How does an antibody grip a helical surface on which acidic and polar side chains are interspersed with small hydrophobic patches? It has to cover the exposed carbon without stranding charged groups away from water or a partner. This site on the TnpV protein of Actinomycetes poses that problem to an antibody Fv.

Target: MNPYGTRMREHYAKHRATELAAIADPESFFEELGLQIEAEIDTLADQIAGPSDPSEGYLERVGRLTEARTTAESEVLRQHMRPGLTTPPNT

Starting design: VH: QVELVQSGAEVKKPGESLKISCKGSGYPFVGQFIGWVRQAPGKGLEWMGIILISFLISRYSPSFQGQVTISADKSISTAYLQWSSLKASDTAMYYCAREVFKRRSPTLKYWGQGTLVTVSS VL: DIALTQPASVSGSPGQSITISCTGTSSNIGGYNPVSWYQQHPGKAPKLMIYEDSKRPSGVSNRFSGSKSGNTASLTISGLQAEDEADYYCSSGEGSFSNIVFGGGTKLTVL

Co-folded model of the target and the binder:
């Protein structure tokens, strides 16, 4: 299980215990959710970072890519941890 | 029950624009990856591209980059595929599908029913 | 051009086993990208039959099995039945999860 699956299981245990209790196979559920979140973070981080800039130095590039990843991670996890905001619109 | 319901069949002329839709239900649509697949009459499946709904980020197969627009309206759980100027060669069945991830394996588990687009003069 | 190569057609008699091959390159199947298989009946959307090389989704008959070795994946259908007559497509990722490649498809005829 990746770190995002672990974080989401802890979040469910603390804030969404009724939903956690209804999950038939929590290990599989959070493993899959963690992989979904990782894919979302990769996609958003790539978008935030943008194309390579040949005029930027090595440390400047590392800083930009690290900041993009950190920002993407924060935004994606916030969407998954929001109470009621991830509820399907037709329920 | 995950469902993907597509808009109805279209008959168009070359040069006209078109936007077809794929509405998702039965699971939170935010955070979903919705892909589009083309199938020309009597031909195989072709990957067109994908959209991450939550952040409205589209990615295209090299063959379709610049040829179509993949977009979404997350407030109504709907993804779109659109052409600014249709060609006769755009005549095909178009499927949307939800991409799911198991062990970093992108898999198209849930499919819409398809939208037939016919472009003829 | 075609990223994954499949035979154009295969045939078998009811009760027999058949195998459909799917050959790629080091940029897809040979690069440790998992293979999926889809069944498509005429006029219908494709249906996922195999994922992660050999796993079956819930509701798919154990007559369907998948395997992979090197650059080649295989779908085997045992106990062939009339309803198995359909087109079959393999797929794999290529580079990123957002870029999928399909095989050209195989028409299975049950005689």
């Amino acid at each position: 299980m990746n770190p995002y699956g672990t974080r989401m299981r802890e979040h469910y245990a603390k804030h969404r215990a009724t939903e956690l209790a209804a999950i038939a196979d929590p290990e599989s559920f959070f493993e899959e959710l963690g992989l979904q979140i990782e894919a979302e973070i990769d996609t958003l981080a790539d978008q935030i970072a943008g194309p390579s800039d040949p005029s930027e130095g090595y440390l400047e590039r590392v800083g930009r890519l690290t900041e993009a990843r950190t920002t993407a991670e924060s935004e994606v996890l916030r969407q998954h941890m929001r109470p009621g905001l991830t509820t399907p619109p037709n329920t | 029950q995950v469902e993907l319901v597509q808009s109805g069949a279209e008959v168009k002329k070359p040069g006209e624009s078109l936007k077809i839709s794929c509405k998702g239900s039965g699971y939170p649509f935010v955070g979903q990856f919705i892909g589009w697949v083309r199938q020309a009459p009597g031909k195989g499946l072709e990957w067109m591209g994908i959209i991450l709904i939550s952040f409205l980020i589209s990615r295209y197969s090299p063959s379709f980059q610049g040829q179509v627009t993949i977009s979404a309206d997350k407030s109504i759980s709907t993804a779109y595929l659109q052409w600014s100027s249709l060609k006769a060669s755009d005549t095909a069945m178009y499927y949307c599908a939800r991409e799911v991830f198991k062990r970093r394996s992108p898999t198209l588990k849930y499919w819409g029913q398809g939208t037939l687009v016919t472009v003829s003069s | 051009d075609i990223a994954l190569t499949q035979p154009a057609s295969v045939s078998g008699s009811p009760g027999q086993s058949i195998t459909i091959s799917c050959t790629g390159t080091s940029s897809n199947i040979g690069g440790y990208n998992p293979v999926s298989w889809y069944q498509q009946h005429p006029g219908k959307a494709p249906k996922l039959m195999i994922y992660e090389d050999s796993k079956r989704p819930s509701g798919v008959s154990n007559r369907f099995s998948g395997s992979k070795s090197g650059n080649t994946a295989s779908l085997t259908i045992s106990g062939l039945q009339a309803e198995d007559e359909a087109d079959y497509y393999c797929s794999s990722g290529e580079g990123s999860f957002s870029n999928i490649v399909f095989g050209g498809g195989t028409k299975l005829t049950v005689l």

All structures and binding effects here are predicted by computation, and none has been measured. Numbering runs sequentially along each chain rather than by an antibody scheme. Each trial modifies the baseline, the best design so far.

## Trial 1: G31D and I57L

Heavy-chain G31 makes a backbone hydrogen bond to target Q36, and heavy-chain I57 rests against target T43, L44 and Q47. What follows from G31D with I57L?

The variant is predicted to bind far worse, and the model cannot place it reliably. Aspartate may crowd the backbone contact or repel the acidic surface, but the two changes are not separated.

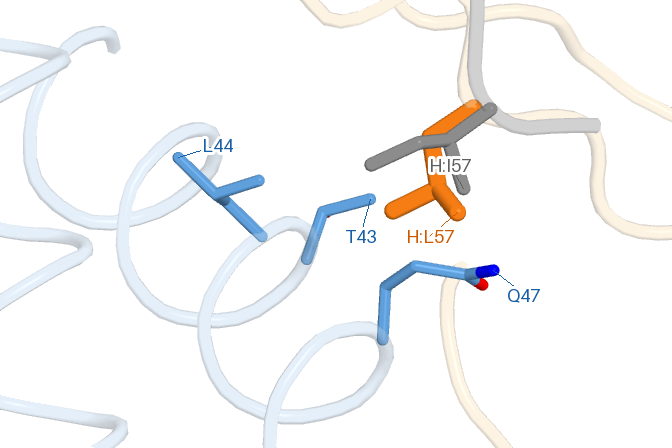
Heavy-chain I57L is overlaid on the baseline pose near target T43, L44 and Q47, with the old side chain gray, the new one orange and target residues blue. Here and below, any dashes link polar atoms that lie close in one sampled model; the text counts only contacts that most of the models share.

## Trial 2: I57W and F97A

Light-chain F97 touches target A39. What if it shrinks through F97A while heavy-chain I57W enlarges the side chain against target T43, L44 and Q47?

A large predicted loss follows, with no dependable pose. Tryptophan may be too bulky, and alanine may leave a gap.

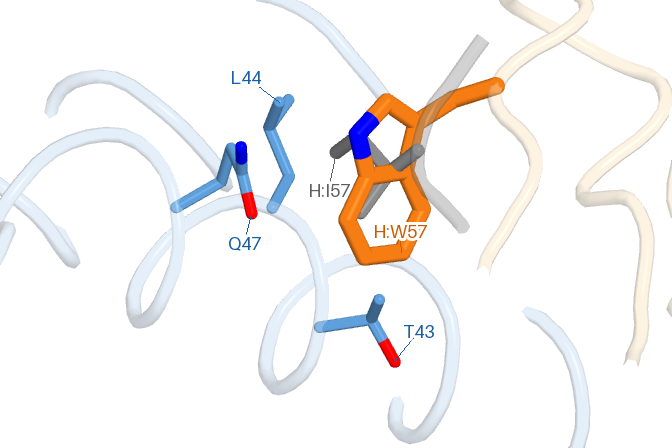
Heavy-chain I57W appears beside target T43, L44 and Q47.

## Trial 3: G31R and F55R

Heavy-chain F55 lies against target L44, E75, V76 and Q79, while heavy-chain G31 bonds to target Q36. How does an acidic site receive G31R and F55R?

By the model, this design is much less likely to bind. It adopts a different pose, where heavy-chain R55 forms a salt bridge with target E38 and heavy-chain R31 has no stable partner. Opposite charge apparently cannot replace the original fit.

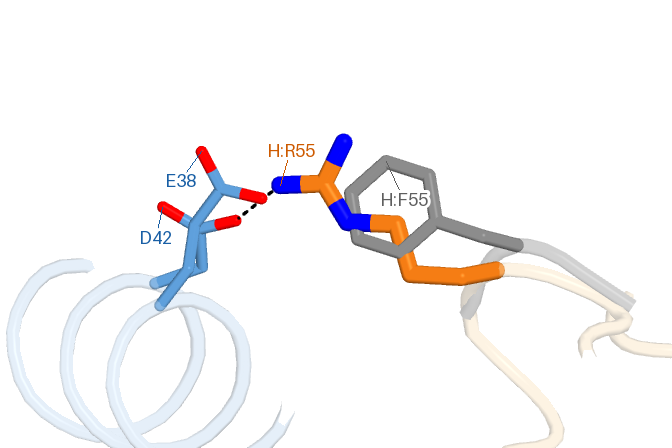
Heavy-chain F55R is shown near target E38 and D42, with the old binder overlaid on the new pose.

## Trial 4: G31I and F33E

Heavy-chain F33 covers target A39, E40 and T43. What do heavy-chain F33E and G31I, at the bond to target Q36, do together?

They are expected to reduce affinity sharply, and no reliable pose emerges. Glutamate plausibly repels target E40, while isoleucine may not fit where glycine does.

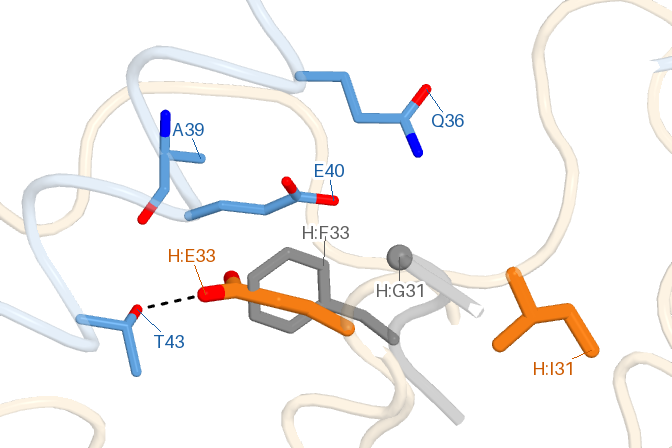
Heavy-chain F33E and G31I are drawn with target Q36, A39, E40 and T43.

## Trial 5: F33L and F101Y

Heavy-chain F101 meets target L35, Q36 and A39. What happens when F101Y adds a hydroxyl and heavy-chain F33L replaces the ring over target A39, E40 and T43?

Predicted binding is far worse, and the placement is uncertain. Leucine may lack the ring's broad face, or the hydroxyl may be awkward to bury.

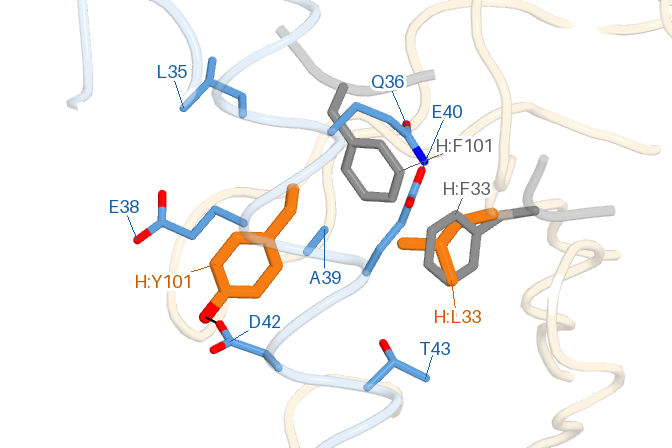
Heavy-chain F33L and F101Y appear with target residues including L35, Q36, A39, E40 and T43.

## Trial 6: F33Q and F101Y

With the same two rings flanking target A39, how does heavy-chain F101Y fare alongside the polar heavy-chain change F33Q?

The predicted loss is again large, without a trustworthy pose. Glutamine is uncharged, so charge repulsion seems unlikely to explain every loss involving heavy-chain F33.

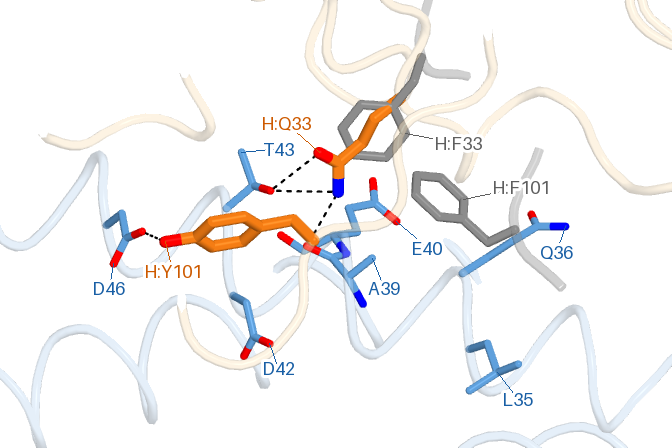
Heavy-chain F33Q and F101Y are shown with target residues including Q36, A39, E40 and T43.

## Trial 7: L52M and I57L

Heavy-chain L52 contacts target E40 and T43, beside heavy-chain I57 on target T43, L44 and Q47. What comes of L52M and I57L, which keep both hydrophobic?

The pair is predicted to bind worse. Heavy-chain M52 keeps the same partners, but heavy-chain L57 reaches only target Q47. Light-chain F97 picks up target T43, yet heavy-chain G31 loses its bond to target Q36, and heavy-chain R59 its salt bridge to target D46. Shape seems to matter as well as hydrophobicity.

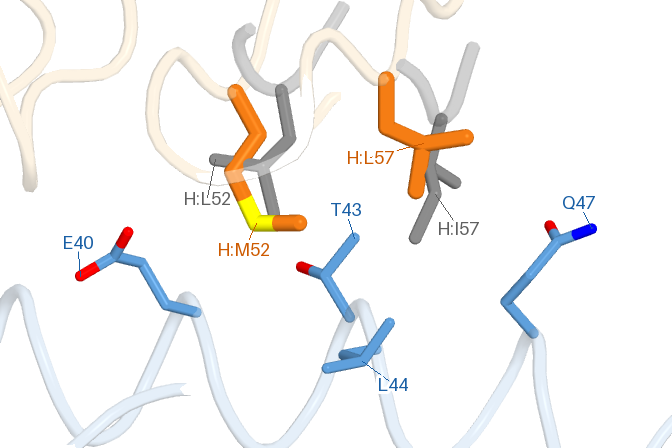
Heavy-chain I57L and L52M are drawn beside target E40, T43, L44 and Q47.

## Trial 8: R59K and R104K

Heavy-chain R59 pairs with target D46 and hydrogen-bonds to target Q47, whereas heavy-chain R104 has no lasting contact. Do R59K and R104K matter?

Expected affinity is about the same, and the baseline stays. Heavy-chain K59 keeps the salt bridge without the hydrogen bond, and heavy-chain K104 grazes target L35 and E38. Positive charge may be the main requirement opposite target D46.

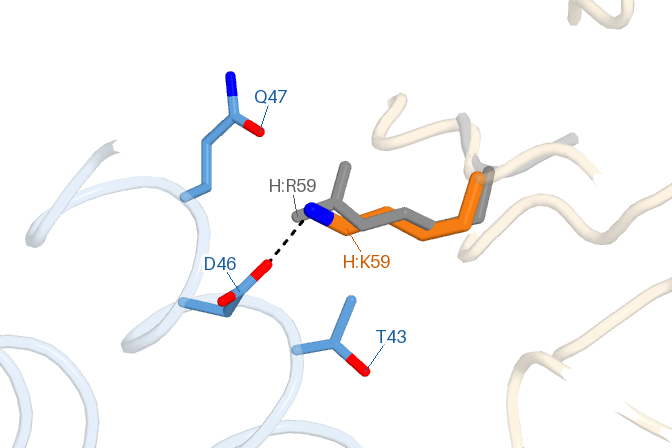
Heavy-chain R59K appears with target T43, D46 and Q47.

## Trial 9: I57T and F97L

What results when heavy-chain I57T brings a hydroxyl to target T43, L44 and Q47, and light-chain F97L removes the ring at target A39?

The model rates binding as less likely. In a shifted pose, heavy-chain T57 touches target T43 and hydrogen-bonds to Q47 but leaves L44. Light-chain L97 moves to target D42, and heavy-chain F29 gains target F29, E32 and L33. These additions apparently do not repay the lost packing.

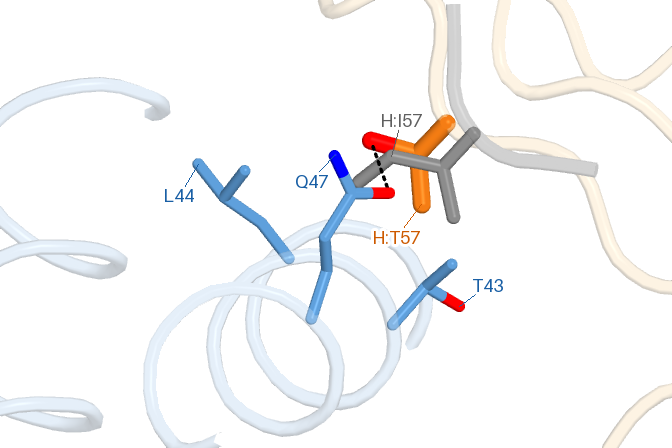
Heavy-chain I57T is shown against target T43, L44 and Q47.

## Trial 10: I57L and F97M

At those same contacts, what is the effect of heavy-chain I57L with light-chain F97M?

This combination is expected to reduce affinity. Heavy-chain L57 retains target T43, L44 and Q47, but light-chain M97 makes no consistent contact. The missing ring is a likely cause, although leucine may contribute.

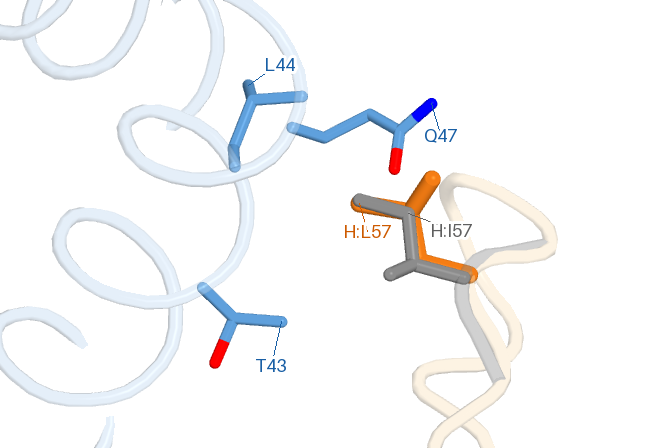
Heavy-chain I57L is drawn with target T43, L44 and Q47.

## Trial 11: F101Y and F97Y

Heavy-chain F101 covers target L35, Q36 and A39, sharing A39 with light-chain F97. What do F101Y and F97Y bring?

Predicted binding is essentially unchanged, so neither is kept. Both tyrosines touch target A39 in a shifted pose. Heavy-chain Y101 leaves target L35 and Q36, heavy-chain G31 loses its hydrogen bond, and heavy-chain F29 gains target F29 and L33. Tolerance of F101Y here suggests, without proving, that replacing heavy-chain F33 drives the losses in trials 5 and 6.

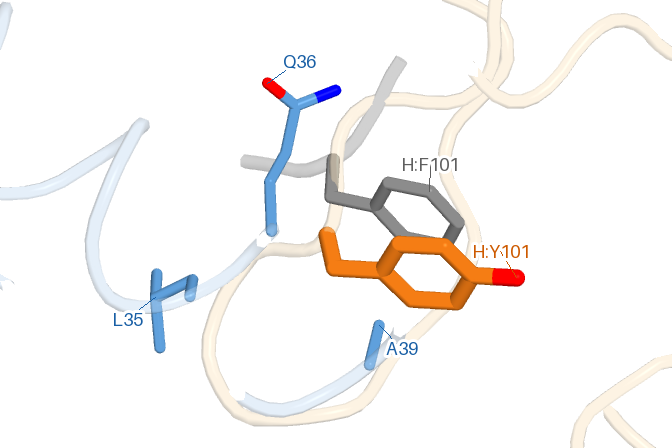
Heavy-chain F101Y appears beside target L35, Q36 and A39.

## Trial 12: P28L and S105G

Neither heavy-chain P28 in CDR-H1 nor heavy-chain S105 in CDR-H3 touches the target consistently. How do P28L and S105G affect the design?

They give a large predicted gain, and both enter the baseline. Heavy-chain L28 now lies against target F29, while heavy-chain G105 remains without a stable contact. Leucine probably extends the hydrophobic interface, though either change could also alter loop shape.

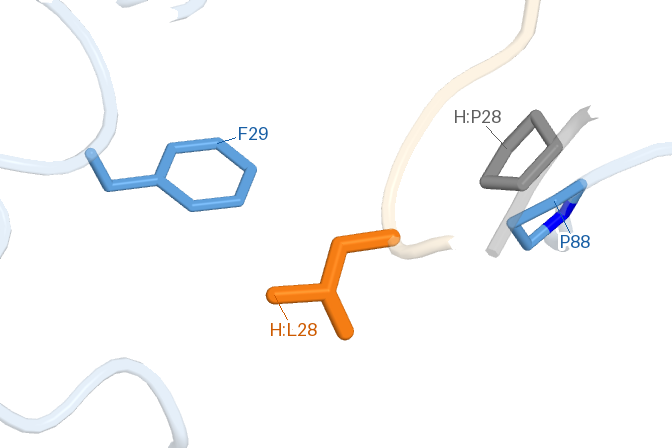
Heavy-chain P28L is shown near target F29 and P88, with the old binder overlaid on the new pose.

## Trial 13: V30P and E99L

In this baseline, heavy-chain V30 touches target H80 and makes a backbone hydrogen bond to target Q36, while heavy-chain E99 has no regular target partner. What follows from V30P and E99L?

The design is predicted to bind better, and both changes carry forward. Heavy-chain P30 keeps those contacts and adds target Q79. Heavy-chain L99 has no steady contact, but neighbouring heavy-chain R98 gains a salt bridge to target E32. Proline may stiffen the loop, and removing an acid may free that arginine; their shares are unresolved.

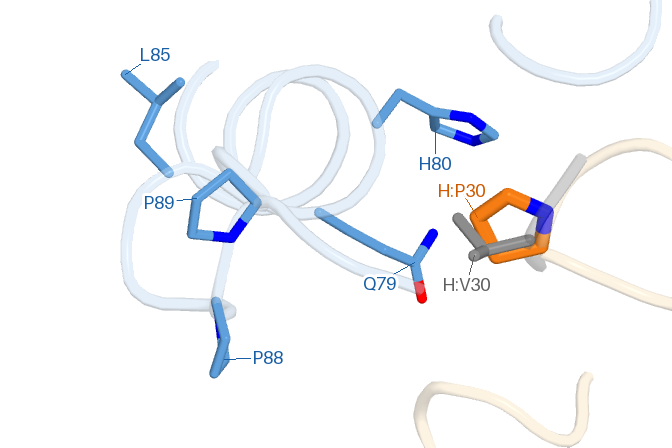
Heavy-chain V30P is drawn with target Q79, H80, L85, P88 and P89.

## Trial 14: G31D and F97G

What happens when heavy-chain G31D adds an acid at the bond to target Q36, and light-chain F97G removes the side chain on target A39?

Binding becomes far less likely, by the model, which settles on no reliable pose. Crowding, repulsion and lost packing could all contribute.

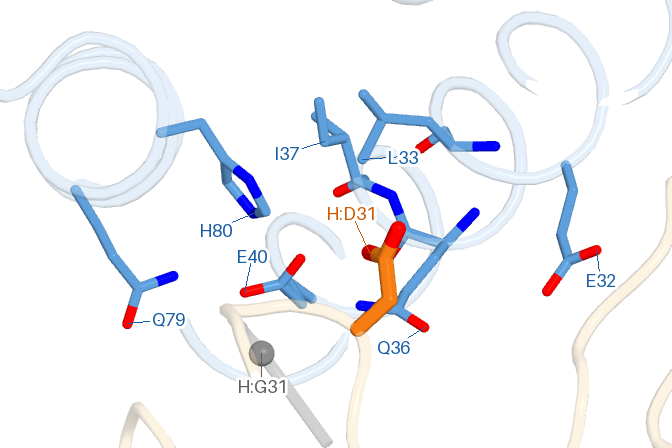
Heavy-chain G31D is overlaid on the baseline pose among target residues including E32, Q36, E40 and H80.

## Trial 15: G31L and L52K

Heavy-chain G31 still bonds to target Q36, and heavy-chain L52 rests on target E40 and T43. How do G31L and L52K fare?

A steep drop in affinity is expected, with no credible pose to explain it. Leucine may obstruct the backbone's approach, and burying lysine may cost more than nearby target E40 repays.

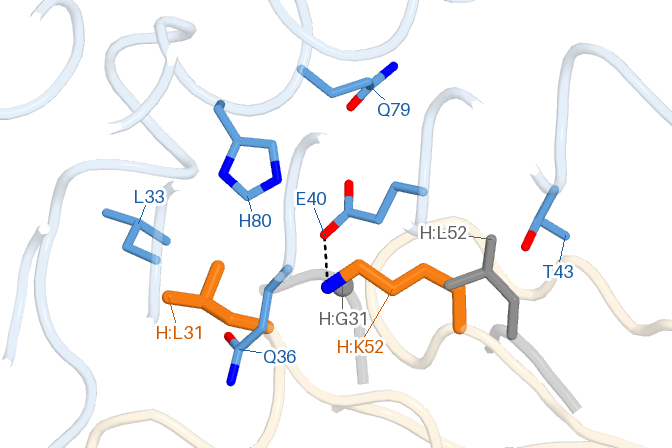
Heavy-chain G31L and L52K appear with target residues including Q36, E40 and T43.

## What the predictions favor

The best design comes from trial 13. It carries heavy-chain P28L, V30P, E99L and S105G, and is predicted to bind far better than the start.

Final design: VH: QVELVQSGAEVKKPGESLKISCKGSGYLFPGQFIGWVRQAPGKGLEWMGIILISFLISRYSPSFQGQVTISADKSISTAYLQWSSLKASDTAMYYCARLVFKRRGPTLKYWGQGTLVTVSS VL: DIALTQPASVSGSPGQSITISCTGTSSNIGGYNPVSWYQQHPGKAPKLMIYEDSKRPSGVSNRFSGSKSGNTASLTISGLQAEDEADYYCSSGEGSFSNIVFGGGTKLTVL

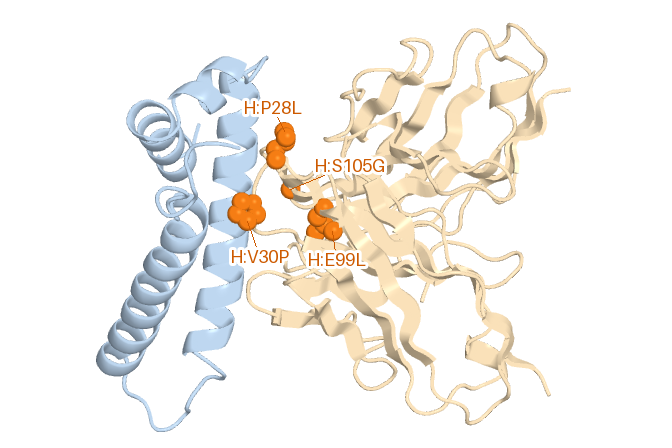
The final complex shows the target in pale blue and the binder in pale orange, with side chains that differ from the start as orange spheres.

The predictions favor an aromatic cluster around target A39, made of heavy-chain F33 and F101 and light-chain F97, with tyrosine tolerated at the latter two together. Hydrophobic heavy-chain L52, F55 and I57 continue this surface across target T43, L44 and V76. In heavy-chain CDR-H1, the preferred arrangement has L28 and F29 against target F29, with P30 and G31 making backbone hydrogen bonds to target Q36.

Around this core, heavy-chain R59, R98 and R103 pair with target D46, E32 and E31 respectively, and lysine appears adequate at heavy-chain position 59. Heavy-chain S54 hydrogen-bonds to target Q79.

The predictions disfavor designs that add a side chain at heavy-chain G31, put charge into the hydrophobic core, reshape heavy-chain I57, or lose the rings of heavy-chain F33 or light-chain F97. Because every trial pairs two changes, each single-position preference remains an inference.